Designing a minibinder against a Synechococcus lysozyme inhibitor

The target was a membrane-bound lysozyme inhibitor of c-type lysozyme from an unclassified Synechococcus, possibly a single domain of it: MSYRCSGGEQLEATYYELRDRSLAFVRLRLPDGRQLTLPQIASASGARFSADRELTWWIKGNSGFLQQRDSEGEWRVTLKDCDSVV

The starting design was an 88-residue minibinder: NNLPAGAYELNLAVQDPADNPEFTPAQKEVVRQLKLALARAIVVTPKSERLRVIDEIIGRYIEKFAAAGGGEIVEVTDTEELERRARQ

The two are predicted to dock like this:
Amino acid sequence: MSYRCSGGEQLEATYYELRDRSLAFVRLRLPDGRQLTLPQIASASGARFSADRELTWWIKGNSGFLQQRDSEGEWRVTLKDCDSVV
Amino acid sequence: NNLPAGAYELNLAVQDPADNPEFTPAQKEVVRQLKLALARAIVVTPKSERLRVIDEIIGRYIEKFAAAGGGEIVEVTDTEELERRARQ
């Protein structure tokens, strides 16, 4: 699934689960070319994917955003208003 | 060595294999090992390496689970299903 973010960035996300739904995760290709595998974590709203509390991919409906912790430990949206281009 | 309190902040949306009647004993053990490996990695792995180490652990879990007869990895095209499942 391809997303285009408000800054013109492009992100690819492919969502996977085991057939019995015991694990869900995402394979991300970030705009800088890094590829990450992030397990789904609990969330009250939308679907949230994170593994280290330093980077979170969060989606709701056809939209998503990427959050990262800055040098002061604060969550910052580093890719925002990412909309699927399906 | 007990995990620090911070280890419980990573709440995976992964069903406890001990409570899943569809898993064989081998599959239950693989999922148990994955959850322990992820919890340990967050505690012991330097912050700069955590994403890479966690990626490697999940990759090995997928291989072990398939080898234990746990079924196929399936691409999810309906992300609303993932949203519903994420609620505790």

The site covered several target strands and their connecting loops. The binder's short strand and the residues flanking it paired backbones with target Tyr15, Glu17 and Arg19. Its second helix lay across target Phe25, Thr37, Pro39 and Ala51, reaching charged Asp52 and Glu54. An early binder loop ran along target Gln40 to Ala42, and the third helix touched target Tyr15, Ile59 and Lys60.

All structures and outcomes here were predicted by computer, and binding was never measured. Each candidate was made from the baseline, the best design so far, and compared with it.

Changing binder Val76 to Lys, just past the strand, was expected to make little difference. Lysine kept valine's backbone hydrogen bond to target Tyr15 and its packing against Tyr15, Tyr16 and Glu17. It added a salt bridge to Glu17, but an extra charge pair need not bring a net gain, and Val76 stayed.

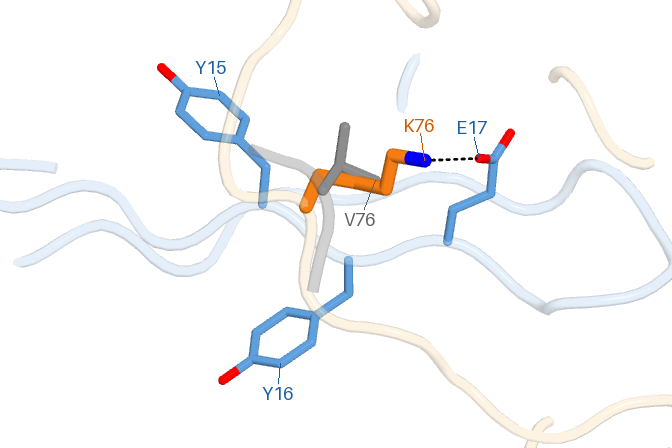
Binder Val76 to Lys beside target Tyr15, Tyr16 and Glu17, with the old side chain gray, the new one orange and target residues blue. In every panel, a dashed line is a polar contact in that particular model; the text follows the consensus of the predictions, so the two can differ.

Ile62 to Val in the second helix, together with Leu82 to Lys in the third, was expected to hurt. Ile62 had rested on target Phe25, while Leu82 had packed against target Tyr15 and made a backbone hydrogen bond to Gln40. The candidate could not be placed reliably on the target. Shortening one hydrophobic side chain or charging the other could each have been responsible.

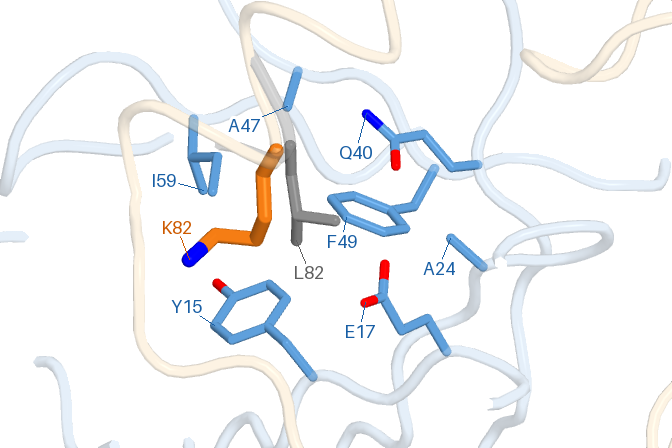
Binder Leu82 to Lys among target residues including Tyr15, Gln40, Phe49 and Ile59.

Phe65 to Met, in the second helix, was expected to help. Phenylalanine had touched target Leu18 and Asp20, and methionine retained only Leu18. Farther along the interface, binder Arg50 gained a salt bridge to target Glu54 and a hydrogen bond to the Asp52 backbone. The flexible side chain may have let the helix settle better than a rigid ring did. Met65 entered the baseline.

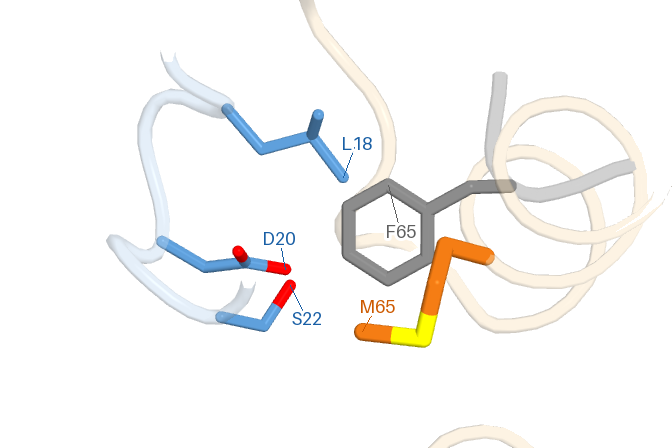
Binder Phe65 to Met near target Leu18, Asp20 and Ser22.

The next candidate combined Tyr61 to Arg with Arg85 to Pro, and was expected to hurt badly. Tyr61, in the second helix, had packed on target Leu18 and Leu23 and hydrogen-bonded to Ser22. Arg85, in the third, had formed a salt bridge with target Glu17. Neither replacement held a stable contact, and the binder shifted. Proline also tends to disrupt helices, though its share of the damage was not isolated.

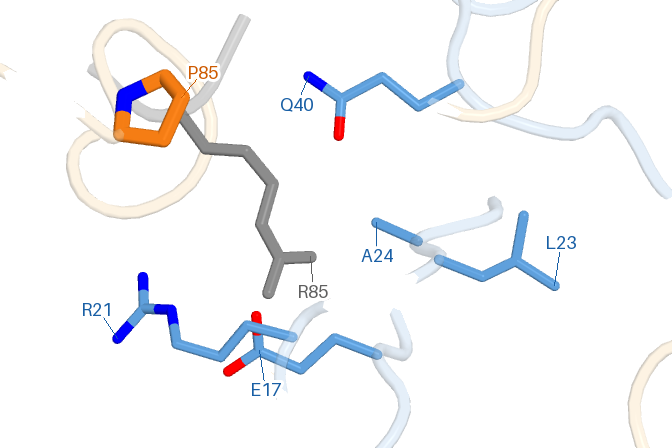
Binder Arg85 to Pro with nearby target residues including Glu17 and Arg21.

On the binder's strand, Glu75 to Trp was expected to hurt. Glutamate had lain against target Thr14 and Tyr16, whereas tryptophan only grazed those residues and Tyr15. The larger ring apparently found nowhere to fit snugly, so the baseline kept Glu75.

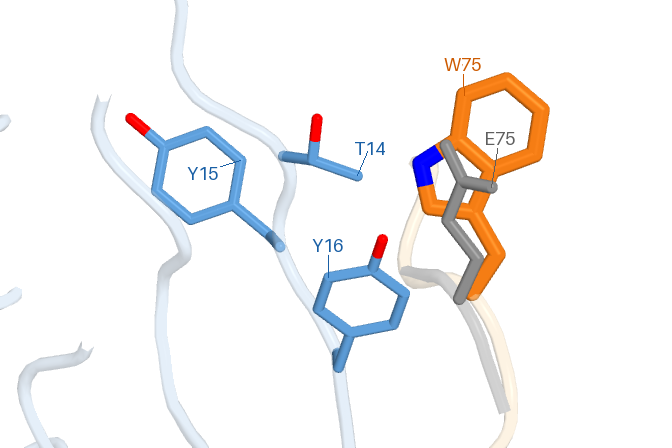
Binder Glu75 to Trp opposite target Thr14, Tyr15 and Tyr16.

Gly70 to Ala, in the loop leading into that strand, was likewise expected to hurt. Glycine had brushed target Asp20, and alanine brushed Leu18 as well. These faint contacts explained little. Glycine can adopt backbone angles that alanine cannot easily reach, which may have mattered in this loop.

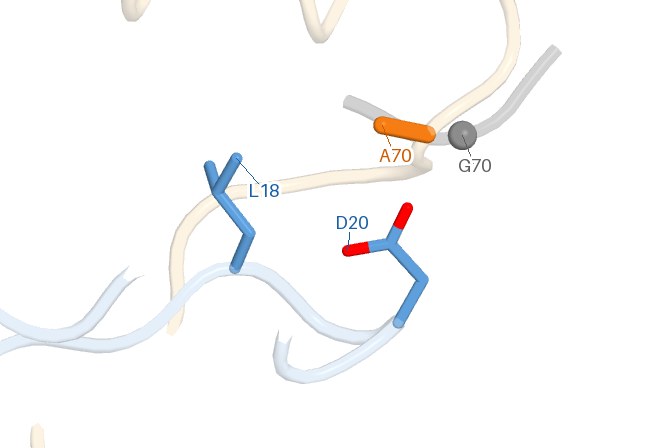
Binder Gly70 to Ala near target Leu18 and Asp20.

In the same loop, replacing Glu72 with Leu was expected to hurt. The backbone hydrogen bond to target Arg19 survived, but the side chain's packing and salt bridge with that arginine disappeared. An acidic residue seemed the better partner for it, and Glu72 remained.

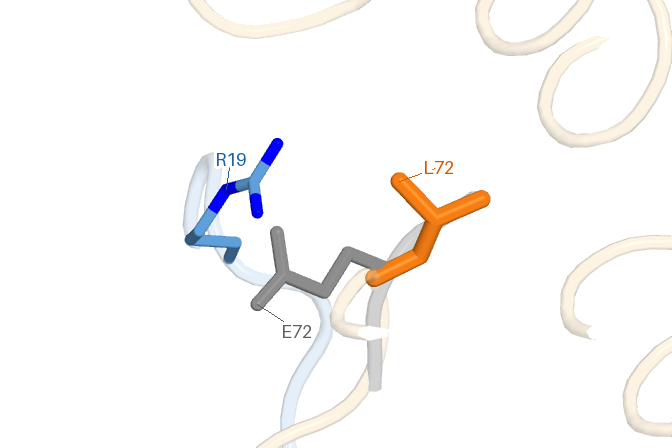
Binder Glu72 to Leu beside target Arg19.

Ala13 to Ile, in the early loop, was paired with Ile62 to Arg, and together they were expected to hurt. Ile13 kept alanine's contacts with target Gln40 and Ile41 and also reached Ala42. Arg62 gave up the packing on target Phe25, and binder Met65 lost target Leu18. Putting a charge on this hydrophobic face was a plausible cause, although neither mutation was tried alone.

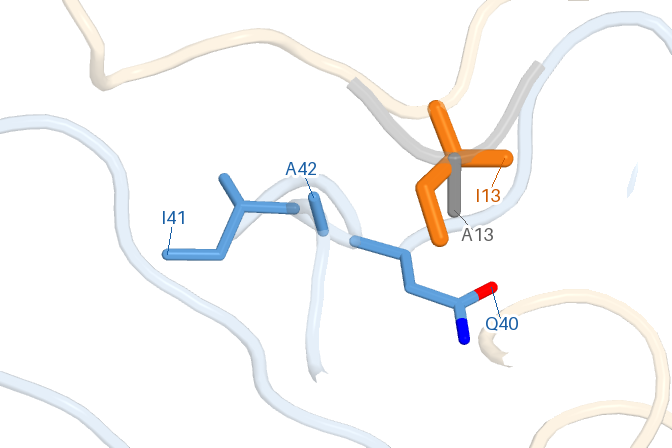
Binder Ala13 to Ile alongside target Gln40, Ile41 and Ala42.

Ile54 to Leu, in the second helix, was expected to help. Leucine preserved the packing on target Ala51 and Asp52 and extended it to target Glu54. The binder moved, losing early-loop contacts with target Pro39, Ala42 and Ala51, while its Leu51 met target Leu55 and its Gln27 hydrogen-bonded to target Asp20. Leucine branches farther from the backbone and suits helices well, either of which could have favored this seating. It was carried forward.

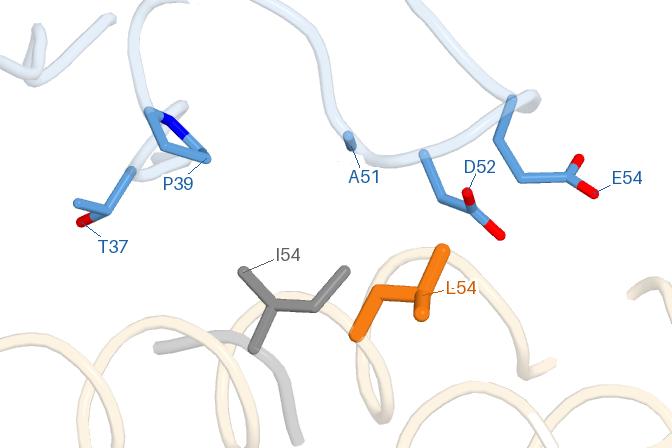
Binder Ile54 to Leu with target Thr37, Pro39, Ala51, Asp52 and Glu54.

Combining Asp55 to Ile with Val76 to Trp was expected to hurt severely. Asp55, in the second helix, had touched target Leu36 and hydrogen-bonded to the Thr37 backbone, and Val76 had lain along target Tyr15 to Glu17. No trustworthy placement emerged for the candidate. Isoleucine's side chain cannot hydrogen-bond, and tryptophan may have crowded the paired strands, but the two effects could not be separated.

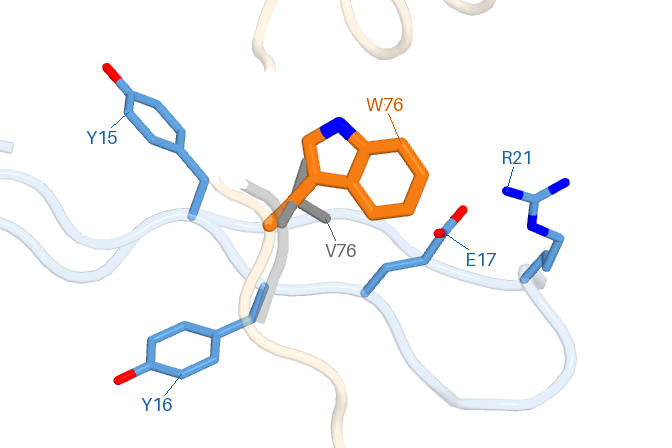
Binder Val76 to Trp near target Tyr15, Tyr16, Glu17 and Arg21.

Ala66 to Lys, in the second helix, was expected to hurt greatly. Alanine had lightly touched target Leu18, while lysine found no lasting partner. The binder shifted, recovering some early-loop contacts but losing those its Gln27, Leu51 and Leu54 had recently gained. A long, charged side chain probably could not be accommodated where the small one had sat.

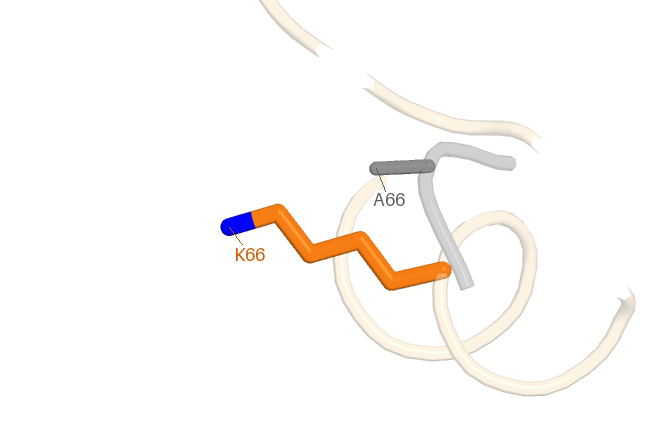
Binder Ala66 to Lys, with the old binder laid onto the new pose and no target residue close enough to be drawn.

Glu72 to Gln and Ile73 to Val, at the entrance to the binder's strand, were jointly expected to hurt. Position 72 kept its backbone bond to target Arg19, the only contact glutamate made in this baseline. Val73 still touched target Tyr16 but traded Phe25 for Leu18. The pose changed, and binder Asp55 lost target Leu36 and Thr37. Either the missing charge or the shorter side chain might have been the cause.

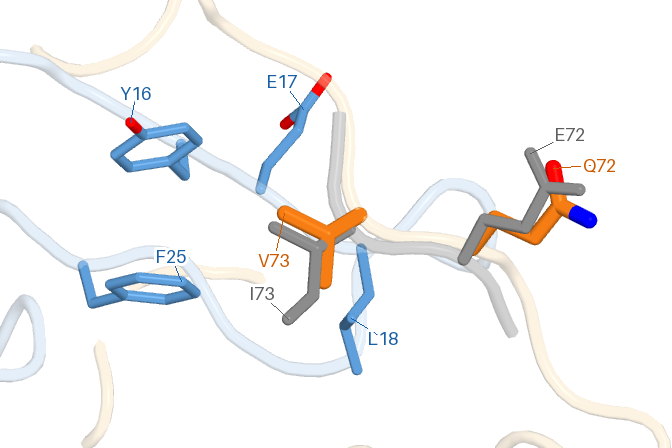
Binder Ile73 to Val and Glu72 to Gln with target Tyr16, Glu17, Leu18 and Phe25.

In the third helix, Ala86 to Gly was expected neither to help nor to hurt. Both residues made the same backbone hydrogen bond to target Ser43, suggesting that the methyl group contributed little. The baseline kept alanine.

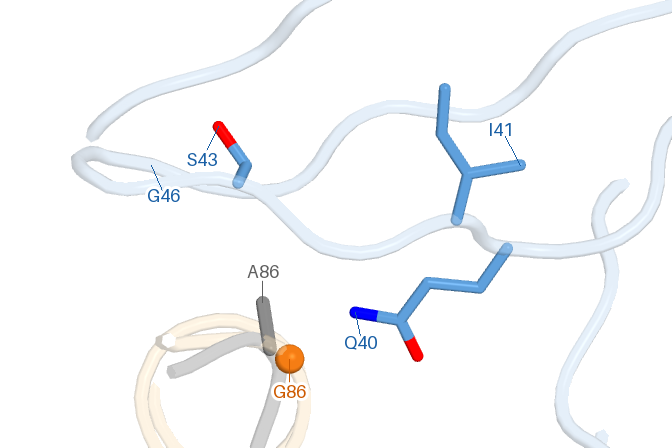
Binder Ala86 to Gly near target Gln40, Ile41, Ser43 and Gly46.

Glu9 to Leu, in the early loop, was also expected to leave things much as they were. Glutamate by now only skimmed target Asp52 and Arg53. Leucine packed on Asp52, and binder Ala5 and Tyr8 reached Arg53, but these additions brought no clear benefit and the mutation was not kept.

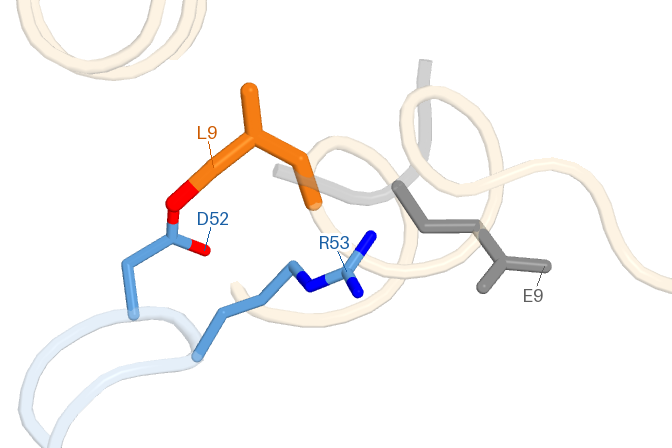
Binder Glu9 to Leu beside target Asp52 and Arg53.

Two mutations in the first helix, Lys35 to Arg and Ile42 to Arg, were expected to help. Position 35 had no persistent target contact with either residue. Ile42 had scarcely reached target Asp52, whereas Arg42 formed a salt bridge with it. That charge pairing was the likelier explanation, though it was not tested separately. Both arginines joined the baseline.

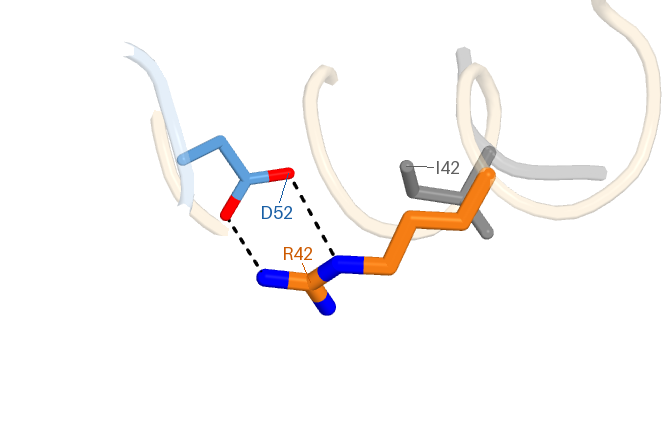
Binder Ile42 to Arg next to target Asp52.

For Glu63 to Arg, in the second helix, no real change was expected. Neither side chain engaged the target, which may explain why reversing the charge was tolerated. Binder Asp55 gained a salt bridge to target Arg27 without an overall advantage, and Glu63 stayed.

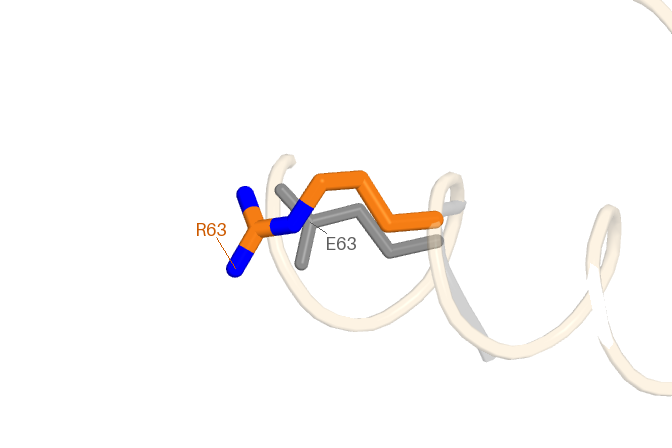
Binder Glu63 to Arg, with no target residue close enough to be drawn.

Leu54 to Tyr was expected to hurt. Tyrosine touched the same target residues, Ala51, Asp52 and Glu54, so the contacts at this position did not account for the result. Binder Arg42 came close to the like charge of target Arg53. Since leucine had also outdone isoleucine, shape seemed to matter here more than sheer size, and Leu54 was retained.

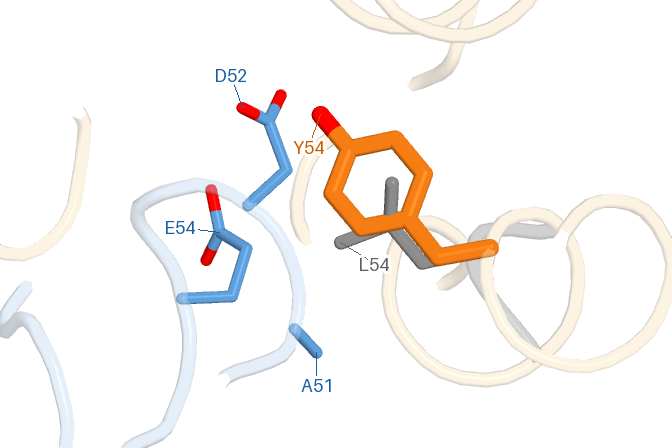
Binder Leu54 to Tyr against target Ala51, Asp52 and Glu54.

Val14 to Gly in the early loop, combined with Leu34 to Tyr and Val44 to Thr in the first helix, was expected to help. None of the old residues had held a steady target contact, and of the new ones only Tyr34 made even a glancing one, with target Pro39. Binder Lys47 gained a hydrogen bond to the backbone of target Arg69, and binder Arg42 approached target Arg53. Both changes had also accompanied Tyr54, so the contacts left the gain unexplained. All three mutations were kept.

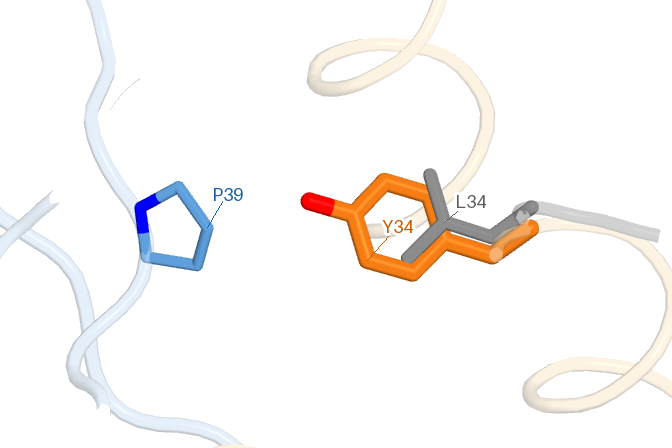
Binder Leu34 to Tyr near target Pro39.

That candidate was the best overall: NNLPAGAYELNLAGQDPADNPEFTPAQKEVVRQYRLALARARVTTPKSERLRVLDEIIGRYIEKMAAAGGGEIVEVTDTEELERRARQ

It carried Val14 to Gly, Leu34 to Tyr, Lys35 to Arg, Ile42 to Arg, Val44 to Thr, Ile54 to Leu and Phe65 to Met. It was predicted to be far better than the starting design, and its interface was modelled with confidence.

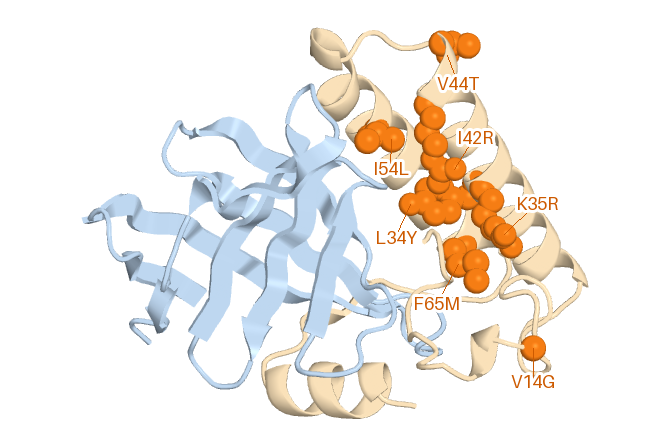
The whole final complex, with the target pale blue, the binder pale orange and side chains that differ from the start shown as orange spheres.

The predictions favored a binder that paired its backbone with target Tyr15, Glu17 and Arg19 through positions 72, 74 and 76, with glycine at 70 and glutamate at 72 and 75. They favored a largely hydrophobic face on the second helix: Leu54 on target Ala51, Asp52 and Glu54, Ile58 on Thr37 and Pro39, Tyr61, Ile62 and Met65 around Leu23, and a small Ala66 against Leu18. Binder Ile62 and Ile73 covered target Phe25, and binder Leu82 packed on target Tyr15 and Phe49, although these positions were only changed alongside others.

Around this packing, the favored design set positive charges against the target's acids, with binder Arg42 at Asp52, Lys47 and Arg50 at Glu54, and Arg85 at Glu17. Binder Asp55 supplied a hydrogen bond to the target's Thr37 backbone. The predictions argued against large aromatics at binder positions 54 and 75, alanine at 70, leucine at 72 and lysine at 66. Less certainly, because the mutations came in pairs, they discouraged positive charges at 61, 62 and 82, isoleucine at 55, tryptophan at 76 and proline at 85.